Mutating an antibody against a DsbE family protein

The target was a DsbE family thiol:disulfide interchange protein from Acetobacteraceae: MLLNFFASWCVPCVIEHPQLMKMMRDGVAVLGVAYKDKPEDSLGFLRRHGNPFAKLGVDQPGRVAIDYGLYGVPETYLIDKGGIIRWRWAGPITEEILAQQINPLLKRFA

The starting antibody Fv, with its heavy chain (HC) and light chain (LC) each numbered sequentially: VH: EVQLLESGPGLVKPSQTLSLTCTVSGGSISSSGYIWSWIRQHPGKGLEWIGYISSEGITIYNPSLKSRVAMSVDTSKNQFSLTLSSVTAADTAVYYCARVHVFHLSFDIWGQGTLVTVSS VL: DIQMTQSPSSLSASVGDRVTIACRASQSINENLNWYQQKPGKAPKLLIYAASKLQSGVPSRFSGSGSGTDFTLTISSVRPEDFATYFCQQTGSLNPTFGQGTKVDIK

Modelled complex:
């Protein structure tokens, strides 16, 4: 399971969005958390760019991000079935990161 | 040391297309943690951001220019480019390319700038 | 669009003076603000990012402060090489905008 922190005001979140949409089309469950963002703005962002998330949470005050030790958006975590963080990526997901890091880890912890 | 250099015609006629290329040296345009940008500075005015482009070709444009602007990247040449169509005298400016830090969105390295004059 | 307003538009200072430049955003941008220096005929140079963090190689006499809508660039003791135009830039939206600039001249 992947957890992705994003925001409607986040430039690198736009940069990574095609890769998130590809993961959704490939059947990968991604949970989205809107970081320090108004719900209407986060939903507007997803309407404009597409919604790649299986579920959407809101972290307007940044409390969930503090619990994960988040430094900013975007950040992505791979969490196994036991709730253990197996991989963390700070920054936009690129085609290379998806192919070389995420996809192999999904096979390993699937 | 990463350096950026703008190139292209300095004089463009009204209604034509302005084309500029930025060449990156001393580093790779595909370097992790960076995206690329064009910014312009009108005579006697401030700075205006034109757009961002990633090494994968994802673009974000200034809404005021979006209908006329296109940006592209050629990673094999370590270059990214700008076209601005249907130019007028209002498009006369110094055009800069810049490297952008993906988290702070700071323009941490700039080219020297190139003056483009739109005149008959 | 988020509008950035700088004040003053220009100022005169003597070497050794403390210089303060203000930048105000039309809505909150948290700490998403950068400062640049530009000398005539040259490209802008990044000084401060994330409102208060000093770019590598920038002298410590430069500092930034503020969050939300009100930001300040301070030069604690102006030197001859600091006479330039200074710009703030917001990055709190997908459309970054710059202040109109503050020219710092020799008195």
């Amino acid at each position: 399971m992947l957890l992705n922190f994003f925001a409607s005001w986040c430039v690198p979140c736009v940069i990574e969005h095609p890769q998130l949409m590809k993961m959704m089309r490939d059947g990968v469950a991604v949970l989205g958390v809107a970081y320090k963002d108004k719900p209407e703005d986060s939903l507007g962002f997803l309407r404009r760019h597409g919604n790649p998330f299986a579920k959407l949470g809101v972290d307007q005050p940044g409390r969930v991000a503090i619990d994960y030790g988040l430094y900013g958006v975007p950040e992505t975590y791979l969490i196994d079935k036991g709730g253990i963080i197996r991989w963390r990526w700070a920054g936009p997901i690129t085609e290379e990161i998806l192919a070389q890091q995420i996809n192999p880890l999904l096979k390993r912890f699937a | 040391e990463v350096q950026l250099l703008e190139s292209g015609p300095g004089l463009v006629k009204p209604s034509q297309t302005l084309s500029l290329t930025c060449t990156v040296s001393g580093g790779s345009i595909s370097s992790s943690g960076y995206i690329w940008s064009w910014i312009r500075q009108h005579p006697g005015k401030g700075l205006e951001w034109i757009g961002y482009i990633s090494s994968e070709g994802i673009t974000i444009y200034n809404p005021s220019l979006k209908s006329r602007v296109a940006m592209s990247v050629d990673t094999s040449k370590n270059q990214f480019s700008l076209t601005l169509s249907s130019v007028t005298a209002a498009d006369t400016a110094v055009y800069y390319c810049a490297r952008v830090h993906v988290f702070h969105l700071s323009f941490d390295i700039w080219g020297q700038g190139t003056l483009v004059t739109v005149s008959s | 669009d988020i509008q950035m307003t700088q004040s003053p538009s220009s100022l005169s200072a003597s070497v050794g003076d403390r210089v303060t430049i203000a930048c105000r955003a039309s809505q909150s941008i948290n700490e998403n603000l950068n400062w640049y220096q530009q000398k005539p005929g040259k490209a802008p140079k990044l000084l401060i990012y994330a409102a208060s963090k000093l770019q590598s190689g920038v002298p410590s006499r430069f500092s930034g402060s503020g969050s939300g809508t009100d930001f300040t660039l301070t030069i604690s003791s102006v030197r001859p090489e600091d006479f330039a135009t200074y710009f703030c830039q917001q990055t709190g939206s997908l459309n970054p905008t710059f202040g109109q600039g503050t020219k710092v001249d020799i008195k």

Every structure and outcome here came from a computer prediction, and none was measured at the bench.

1. The first variant combined HC G33L and HC I58V. G33, in CDR-H1, had no lasting contact with the target, while I58, in CDR-H2, rested against the target's helical I15 and P18. Predicted affinity increased, and this variant became the parent. V58 kept both contacts and added target V14, while L33 made no consistent contact. The smaller valine may have settled more neatly against the helix, but the two mutations were not tested separately.

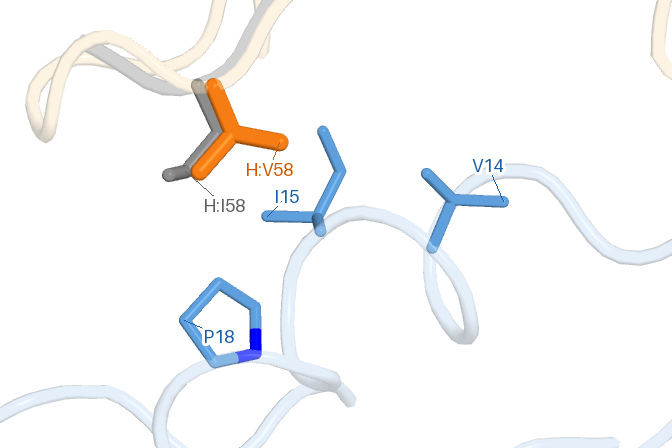
HC I58V beside target V14, I15 and P18, with the old side chain in gray, the new one in orange and target residues in blue. Only one of the repeated predictions is pictured each time, with dashes for its possible hydrogen bonds; the text goes by what most predictions agree on, which may be fewer bonds.

2. HC F103M replaced a CDR-H3 ring that lay against target A90 and G91. Computed binding went up, and the mutation was carried forward. M103 kept G91, gave up A90 and reached target P12 and P74. A flexible, unbranched side chain probably followed this proline-rich surface better than a rigid ring could.

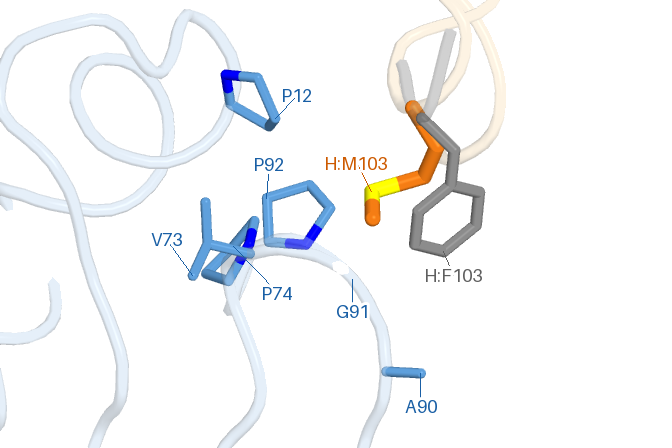
HC F103M with target P12, V73, P74, A90, G91 and P92.

3. HC I60R and HC L105P came together. I60, in CDR-H2, had touched target V11 and V14, and L105, in CDR-H3, had touched V11. Predicted affinity decreased sharply, so the parent stayed. Neither new residue held on to the target, and HC M103 shifted from P12, P74 and G91 to G72 and A90. A charge is a poor match for two valines, and proline can reshape a loop, so either mutation could have been responsible.

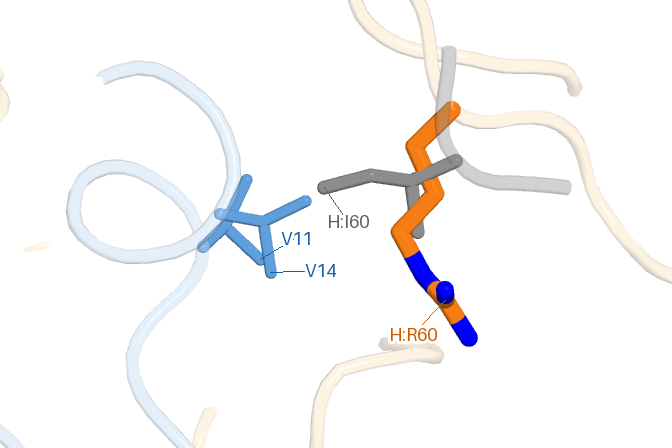
HC I60R with target V11 and V14.

4. LC N30Y changed a CDR-L1 residue that only brushed target K36. The variant was expected to be a weaker binder and was set aside. Y30 found no regular partner on the target. Losing so faint a contact does not readily explain the decrease.

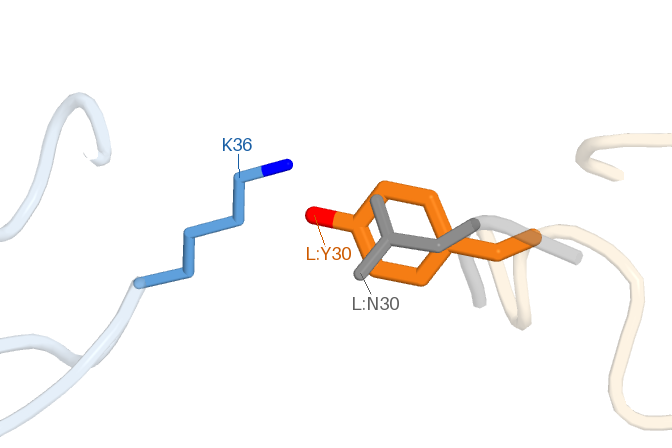
LC N30Y with target K36.

5. HC V58M lengthened a side chain that sat against target V14 and I15 in the parent. Computed binding went down steeply, and valine was retained. M58 touched only P18, while HC I35 lost target I15 and HC M103 lost P12. The longer side chain apparently did not fit where valine had, and may have pushed the neighboring loops out of place.

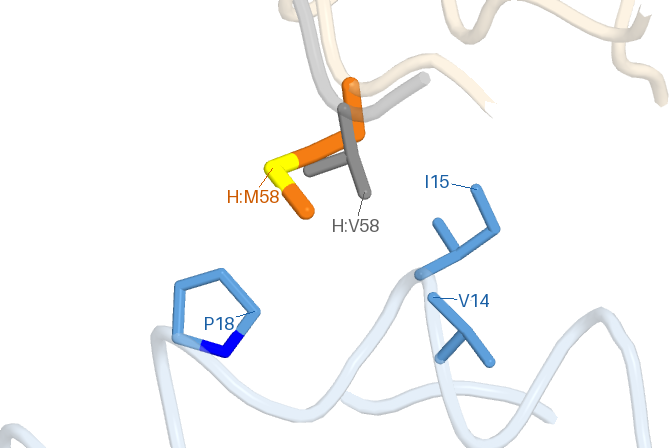
HC V58M with target V14, I15 and P18.

6. HC I60L was paired with HC L105W, again changing two residues that met target V11, with I60 also covering V14. This variant was expected to be a much weaker binder and was dropped. The prediction could not place the antibody on the target with confidence, leaving no reliable contacts to inspect. Tryptophan's bulk was a plausible cause, though the altered branching at HC 60 could also have mattered.

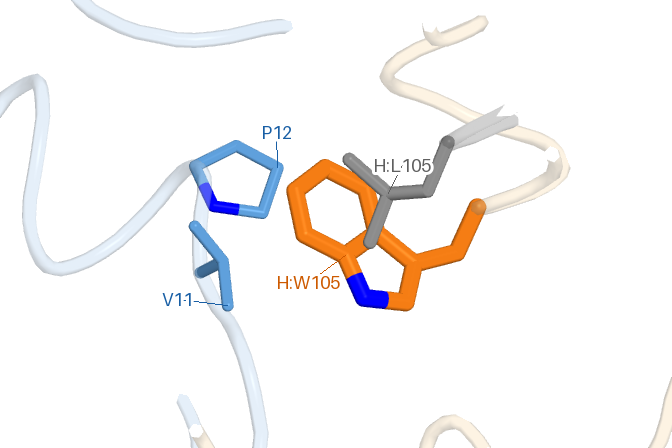
HC L105W with target V11 and P12.

7. HC E56D shortened a CDR-H2 residue, and HC M103F restored the original ring. E56 had touched target T94 and hydrogen-bonded to the backbone of E95, close to that residue's own negative charge. M103 had contacted P12, P74 and G91. Predicted affinity decreased greatly, and the parent was unchanged. D56 kept the same interactions, including the like-charge pairing, while F103 returned to A90 and G91 and HC S32 picked up target W89. The result agreed with the earlier preference for methionine, although aspartate may have shared the blame.

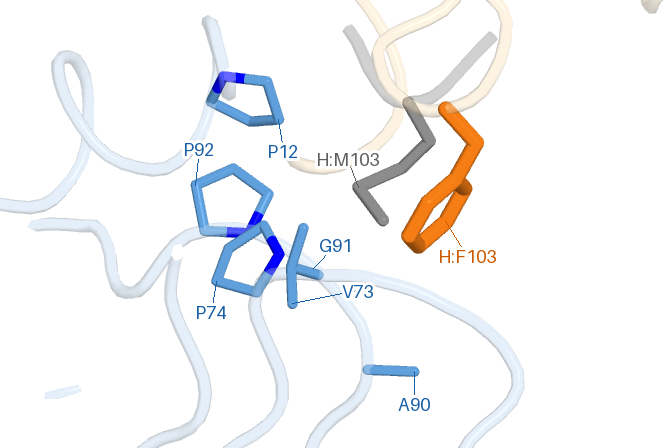
HC M103F with target P12, V73, P74, A90, G91 and P92.

8. HC L105R, made alone, replaced the leucine next to target V11. Computed binding went down, and the mutation was not kept. R105 actually touched more of the target, spanning W9, V11 and P12, while HC M103 traded P12 for G72 and V73. Those extra neighbors offered arginine no opposite charge, so the cost of shielding it from water probably outweighed the added contact.

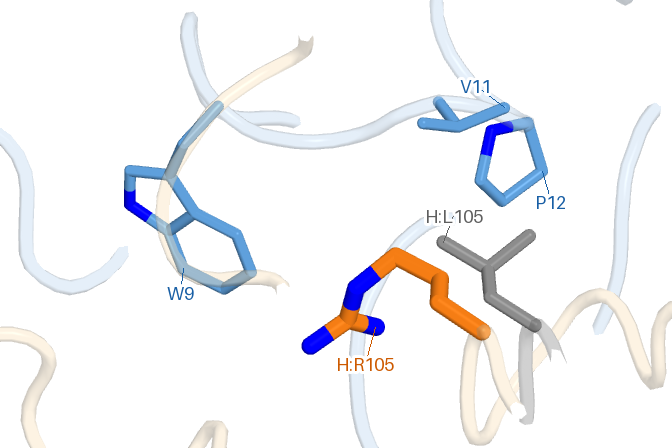
HC L105R with target W9, V11 and P12.

9. The next variant carried HC I60Y and HC L105I, at the positions that shared target V11, with I60 also touching V14. A large decrease in predicted affinity ruled it out. Y60 held only V14, I105 touched V11 and P12, and HC M103 lost P12, P74 and G91. The ring may have been too large for the space beside the valines, but its effect could not be separated from that of I105.

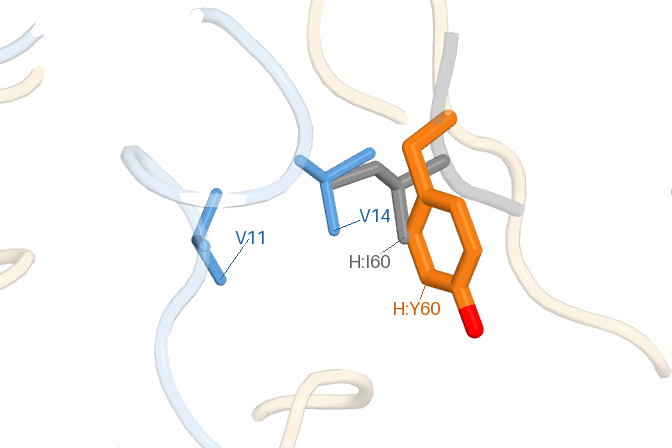
HC I60Y with target V11 and V14.

10. LC L94F altered the CDR-L3 residue nestled against target W9, C10, V11 and V14. Computed binding went far down, so leucine stayed. F94 touched the same four residues, and HC E56 gained a contact with target E95. The contacts alone did not account for the loss, though a broad, flat ring may have strained a site that suited leucine.

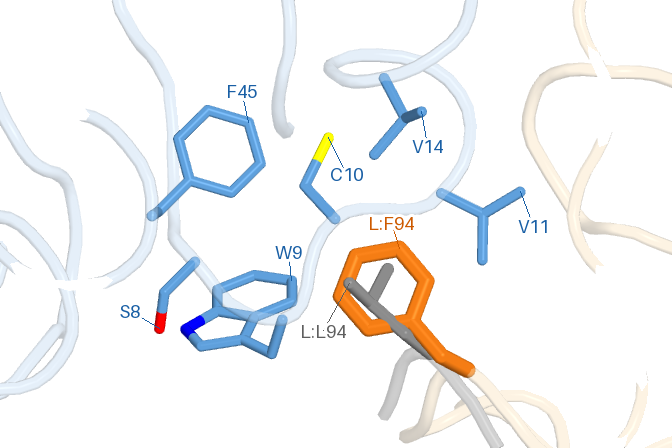
LC L94F with target S8, W9, C10, V11, V14 and F45.

11. HC V58L added one carbon to the side chain facing target V14 and I15. The variant was expected to bind much more weakly than the parent and was discarded. L58 touched I15 and P18 but not V14. Nearby, HC E56 lost both T94 and its hydrogen bond to the E95 backbone, and HC I60 lost V11. Together with the methionine result, this suggested that CDR-H2 seated best with a compact residue here, branched close to the backbone.

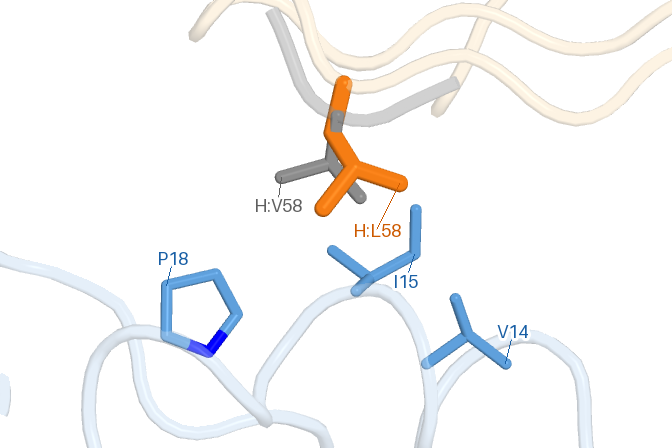
HC V58L with target V14, I15 and P18.

12. HC I35F put a ring in CDR-H1, where isoleucine had leaned on target I15. Predicted affinity decreased by a wide margin, and the parent stood. F35 touched V11 instead. HC L105 gained P12, but HC M103 came away from P12, P74 and G91. The extra bulk seemed to have disturbed how the adjacent CDR-H3 lay on the target.

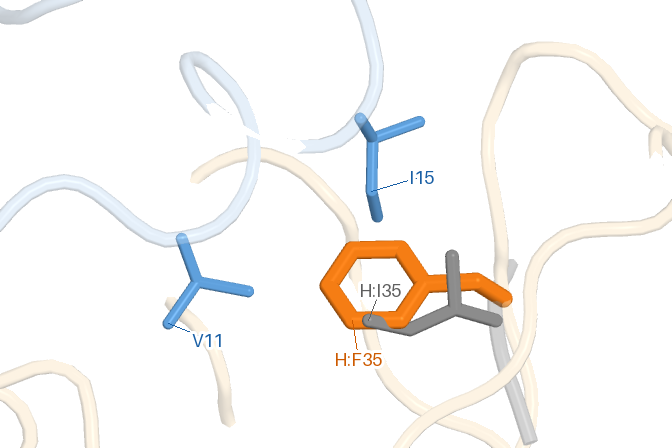
HC I35F with target V11 and I15.

13. HC V58W was combined with LC L94I. V58 had contacted target V14 and I15, and L94 had covered W9, C10, V11 and V14. Computed binding went down heavily, and neither mutation was kept. No dependable arrangement of the complex emerged. Tryptophan was a likely problem at a position that had already disfavored leucine and methionine, but LC I94 was never tested alone.

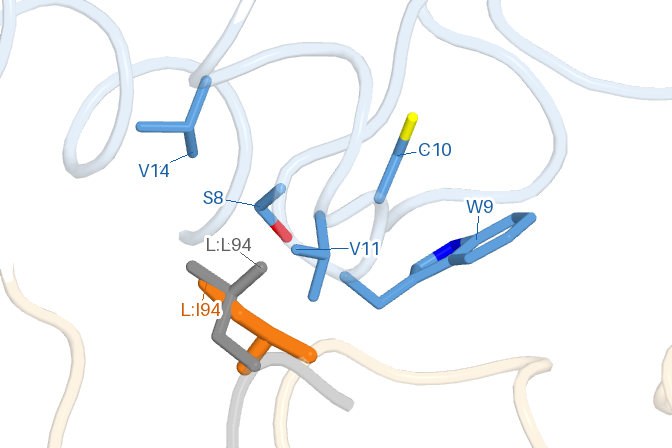
LC L94I with target S8, W9, C10, V11 and V14.

14. HC S32T and HC V102L each added a carbon. S32 had grazed target T94, and V102, in CDR-H3, had touched P12 and P92. The pair was expected to make a weaker binder and was left behind. T32 still only grazed T94, L102 kept P12 but lost P92, and HC M103 lost P12, P74 and G91. The changes clustered in CDR-H3, hinting at crowding by leucine without proving it.

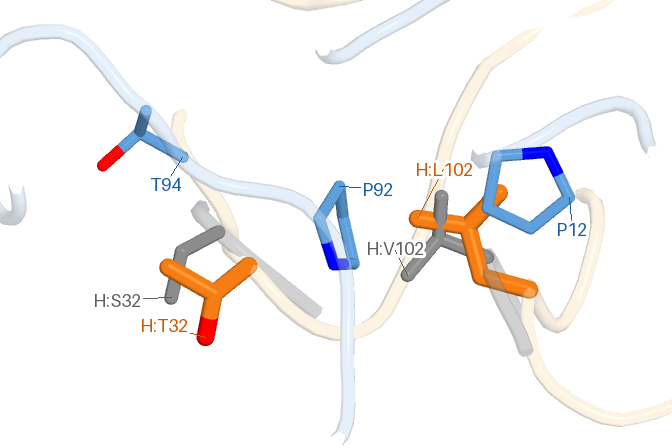
HC V102L and HC S32T with target P12, P92 and T94.

15. HC W36V and HC L105V both reduced side-chain size. W36, in CDR-H1, had made no persistent target contact, and L105 had touched V11. Predicted affinity increased, making this the new parent. V36 also stayed off the target, while V105 contacted both V11 and P12. HC L33 now reached I15, P92 and T94, although HC I60 lost V11 and HC M103 lost P12 and P74. The smaller residues may have let the loops settle differently and brought L33 into play, but neither could be credited alone.

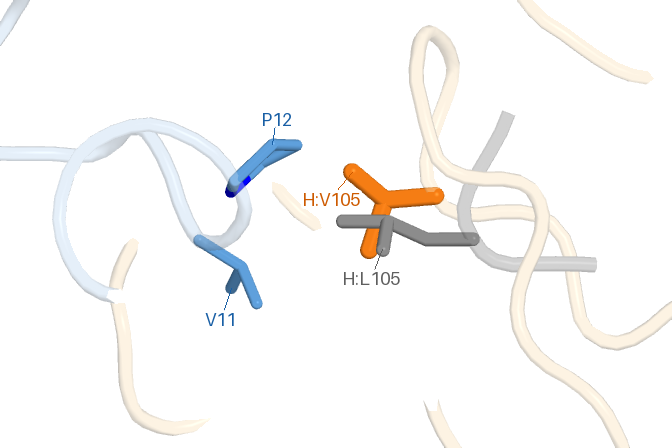
HC L105V with target V11 and P12.

16. HC I60F and LC N30F introduced two rings. In the new parent, I60 touched target V14, and N30 lightly brushed W9 and K36. Computed binding went down a long way, and both were rejected. F60 spread over V11, V14 and I15, and F30 met K36, D37, K38 and Q60. Other contacts shifted too, and HC E56 left T94 and E95, losing its hydrogen bond. The rings may have tilted the antibody, and the charged, polar surface beside LC F30 probably offered phenylalanine little reward.

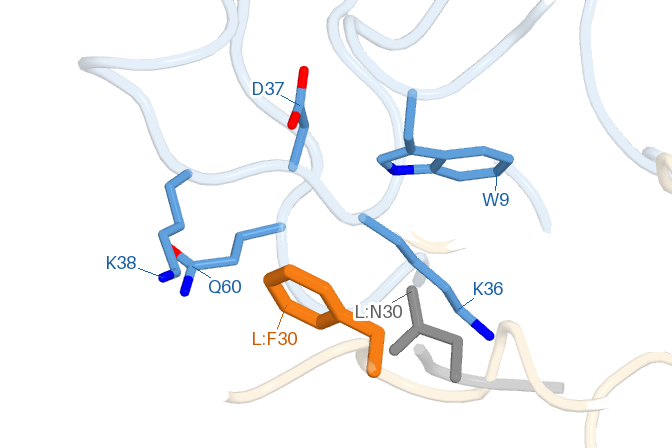
LC N30F with target W9, K36, D37, K38 and Q60.

17. HC L33F enlarged the residue lying across target I15, P92 and T94. Predicted affinity was essentially unchanged, so the parent kept its leucine. F33 touched the same three residues, while HC V58 lost V14. This position apparently had room for a ring but gained nothing from it.

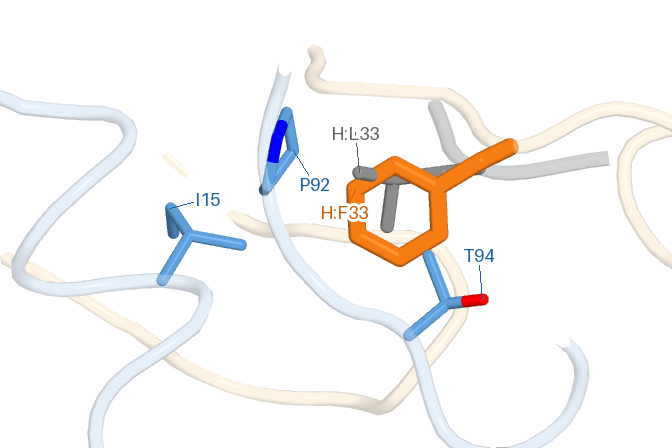
HC L33F with target I15, P92 and T94.

18. HC V105N and LC L94A changed the residues covering target V11 and P12, and W9, C10, V11 and V14, respectively. The variant was expected to be a weaker binder and was not adopted. Both new side chains only skimmed the target. HC V58 lost V14 and P18, and HC M103 lost G91. New contacts to P12 from HC I35 and V102, and a hydrogen bond from LC N30 to the K36 backbone, did not compensate. Thinner nonpolar cover around V11 was the likely cause, though each mutation's share was unknown.

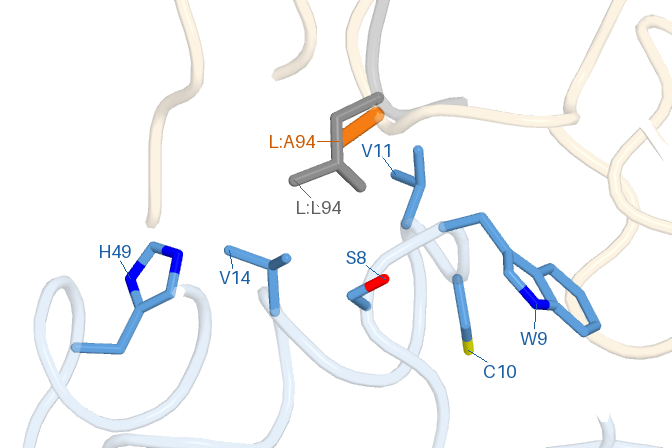
LC L94A with target S8, W9, C10, V11, V14 and H49.

The best design was variant 15, carrying HC G33L, W36V, I58V, F103M and L105V. It had a confidently modelled interface and was expected to be a much stronger binder than the starting antibody.

Its sequence was: VH: EVQLLESGPGLVKPSQTLSLTCTVSGGSISSSLYIVSWIRQHPGKGLEWIGYISSEGVTIYNPSLKSRVAMSVDTSKNQFSLTLSSVTAADTAVYYCARVHVMHVSFDIWGQGTLVTVSS VL: DIQMTQSPSSLSASVGDRVTIACRASQSINENLNWYQQKPGKAPKLLIYAASKLQSGVPSRFSGSGSGTDFTLTISSVRPEDFATYFCQQTGSLNPTFGQGTKVDIK

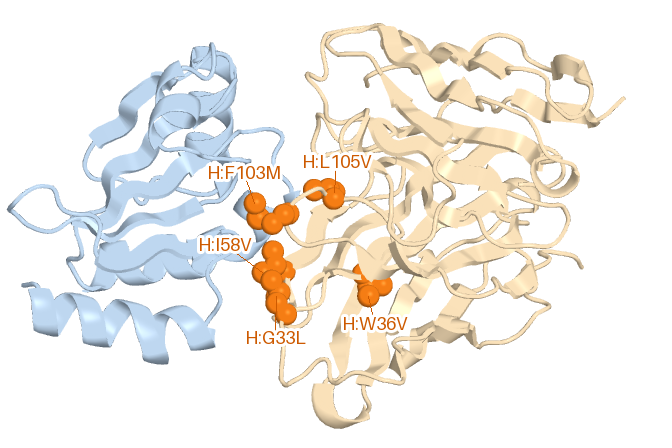
The final complex, with the target in pale blue, the antibody in pale orange and the side chains that differ from the start as orange spheres.

Against this target, the predictions favored closely fitted, mostly aliphatic side chains over the nonpolar stretch from W9 to P18. That meant leucine at LC 94 across W9, C10, V11 and V14, valine at HC 58 against V14, I15 and P18, and isoleucine at HC 35 against I15. The best design also had valine at HC 105 over V11 and P12, and isoleucine at HC 60 on V14, though those choices were only tested alongside other mutations. Near target G91 and P92, the predictions preferred flexible methionine at HC 103 and accepted leucine or phenylalanine at HC 33, with valine retained at HC 102.

Polar contacts completed the modelled interface: HC E56 hydrogen-bonded to the backbone of target E95, and LC E31 formed a salt bridge with K36. The value of that bridge was not tested, nor were the contacts of HC Y52 with V11, HC S54 with I15 and LC N32 with W9.

The predictions argued against rings at HC 35, LC 30 and LC 94, longer side chains at HC 58, and arginine at HC 105. Every variant that replaced HC I60 also lost predicted affinity. Around target V11, V14 and I15, the right size and shape appeared to matter more than touching additional residues.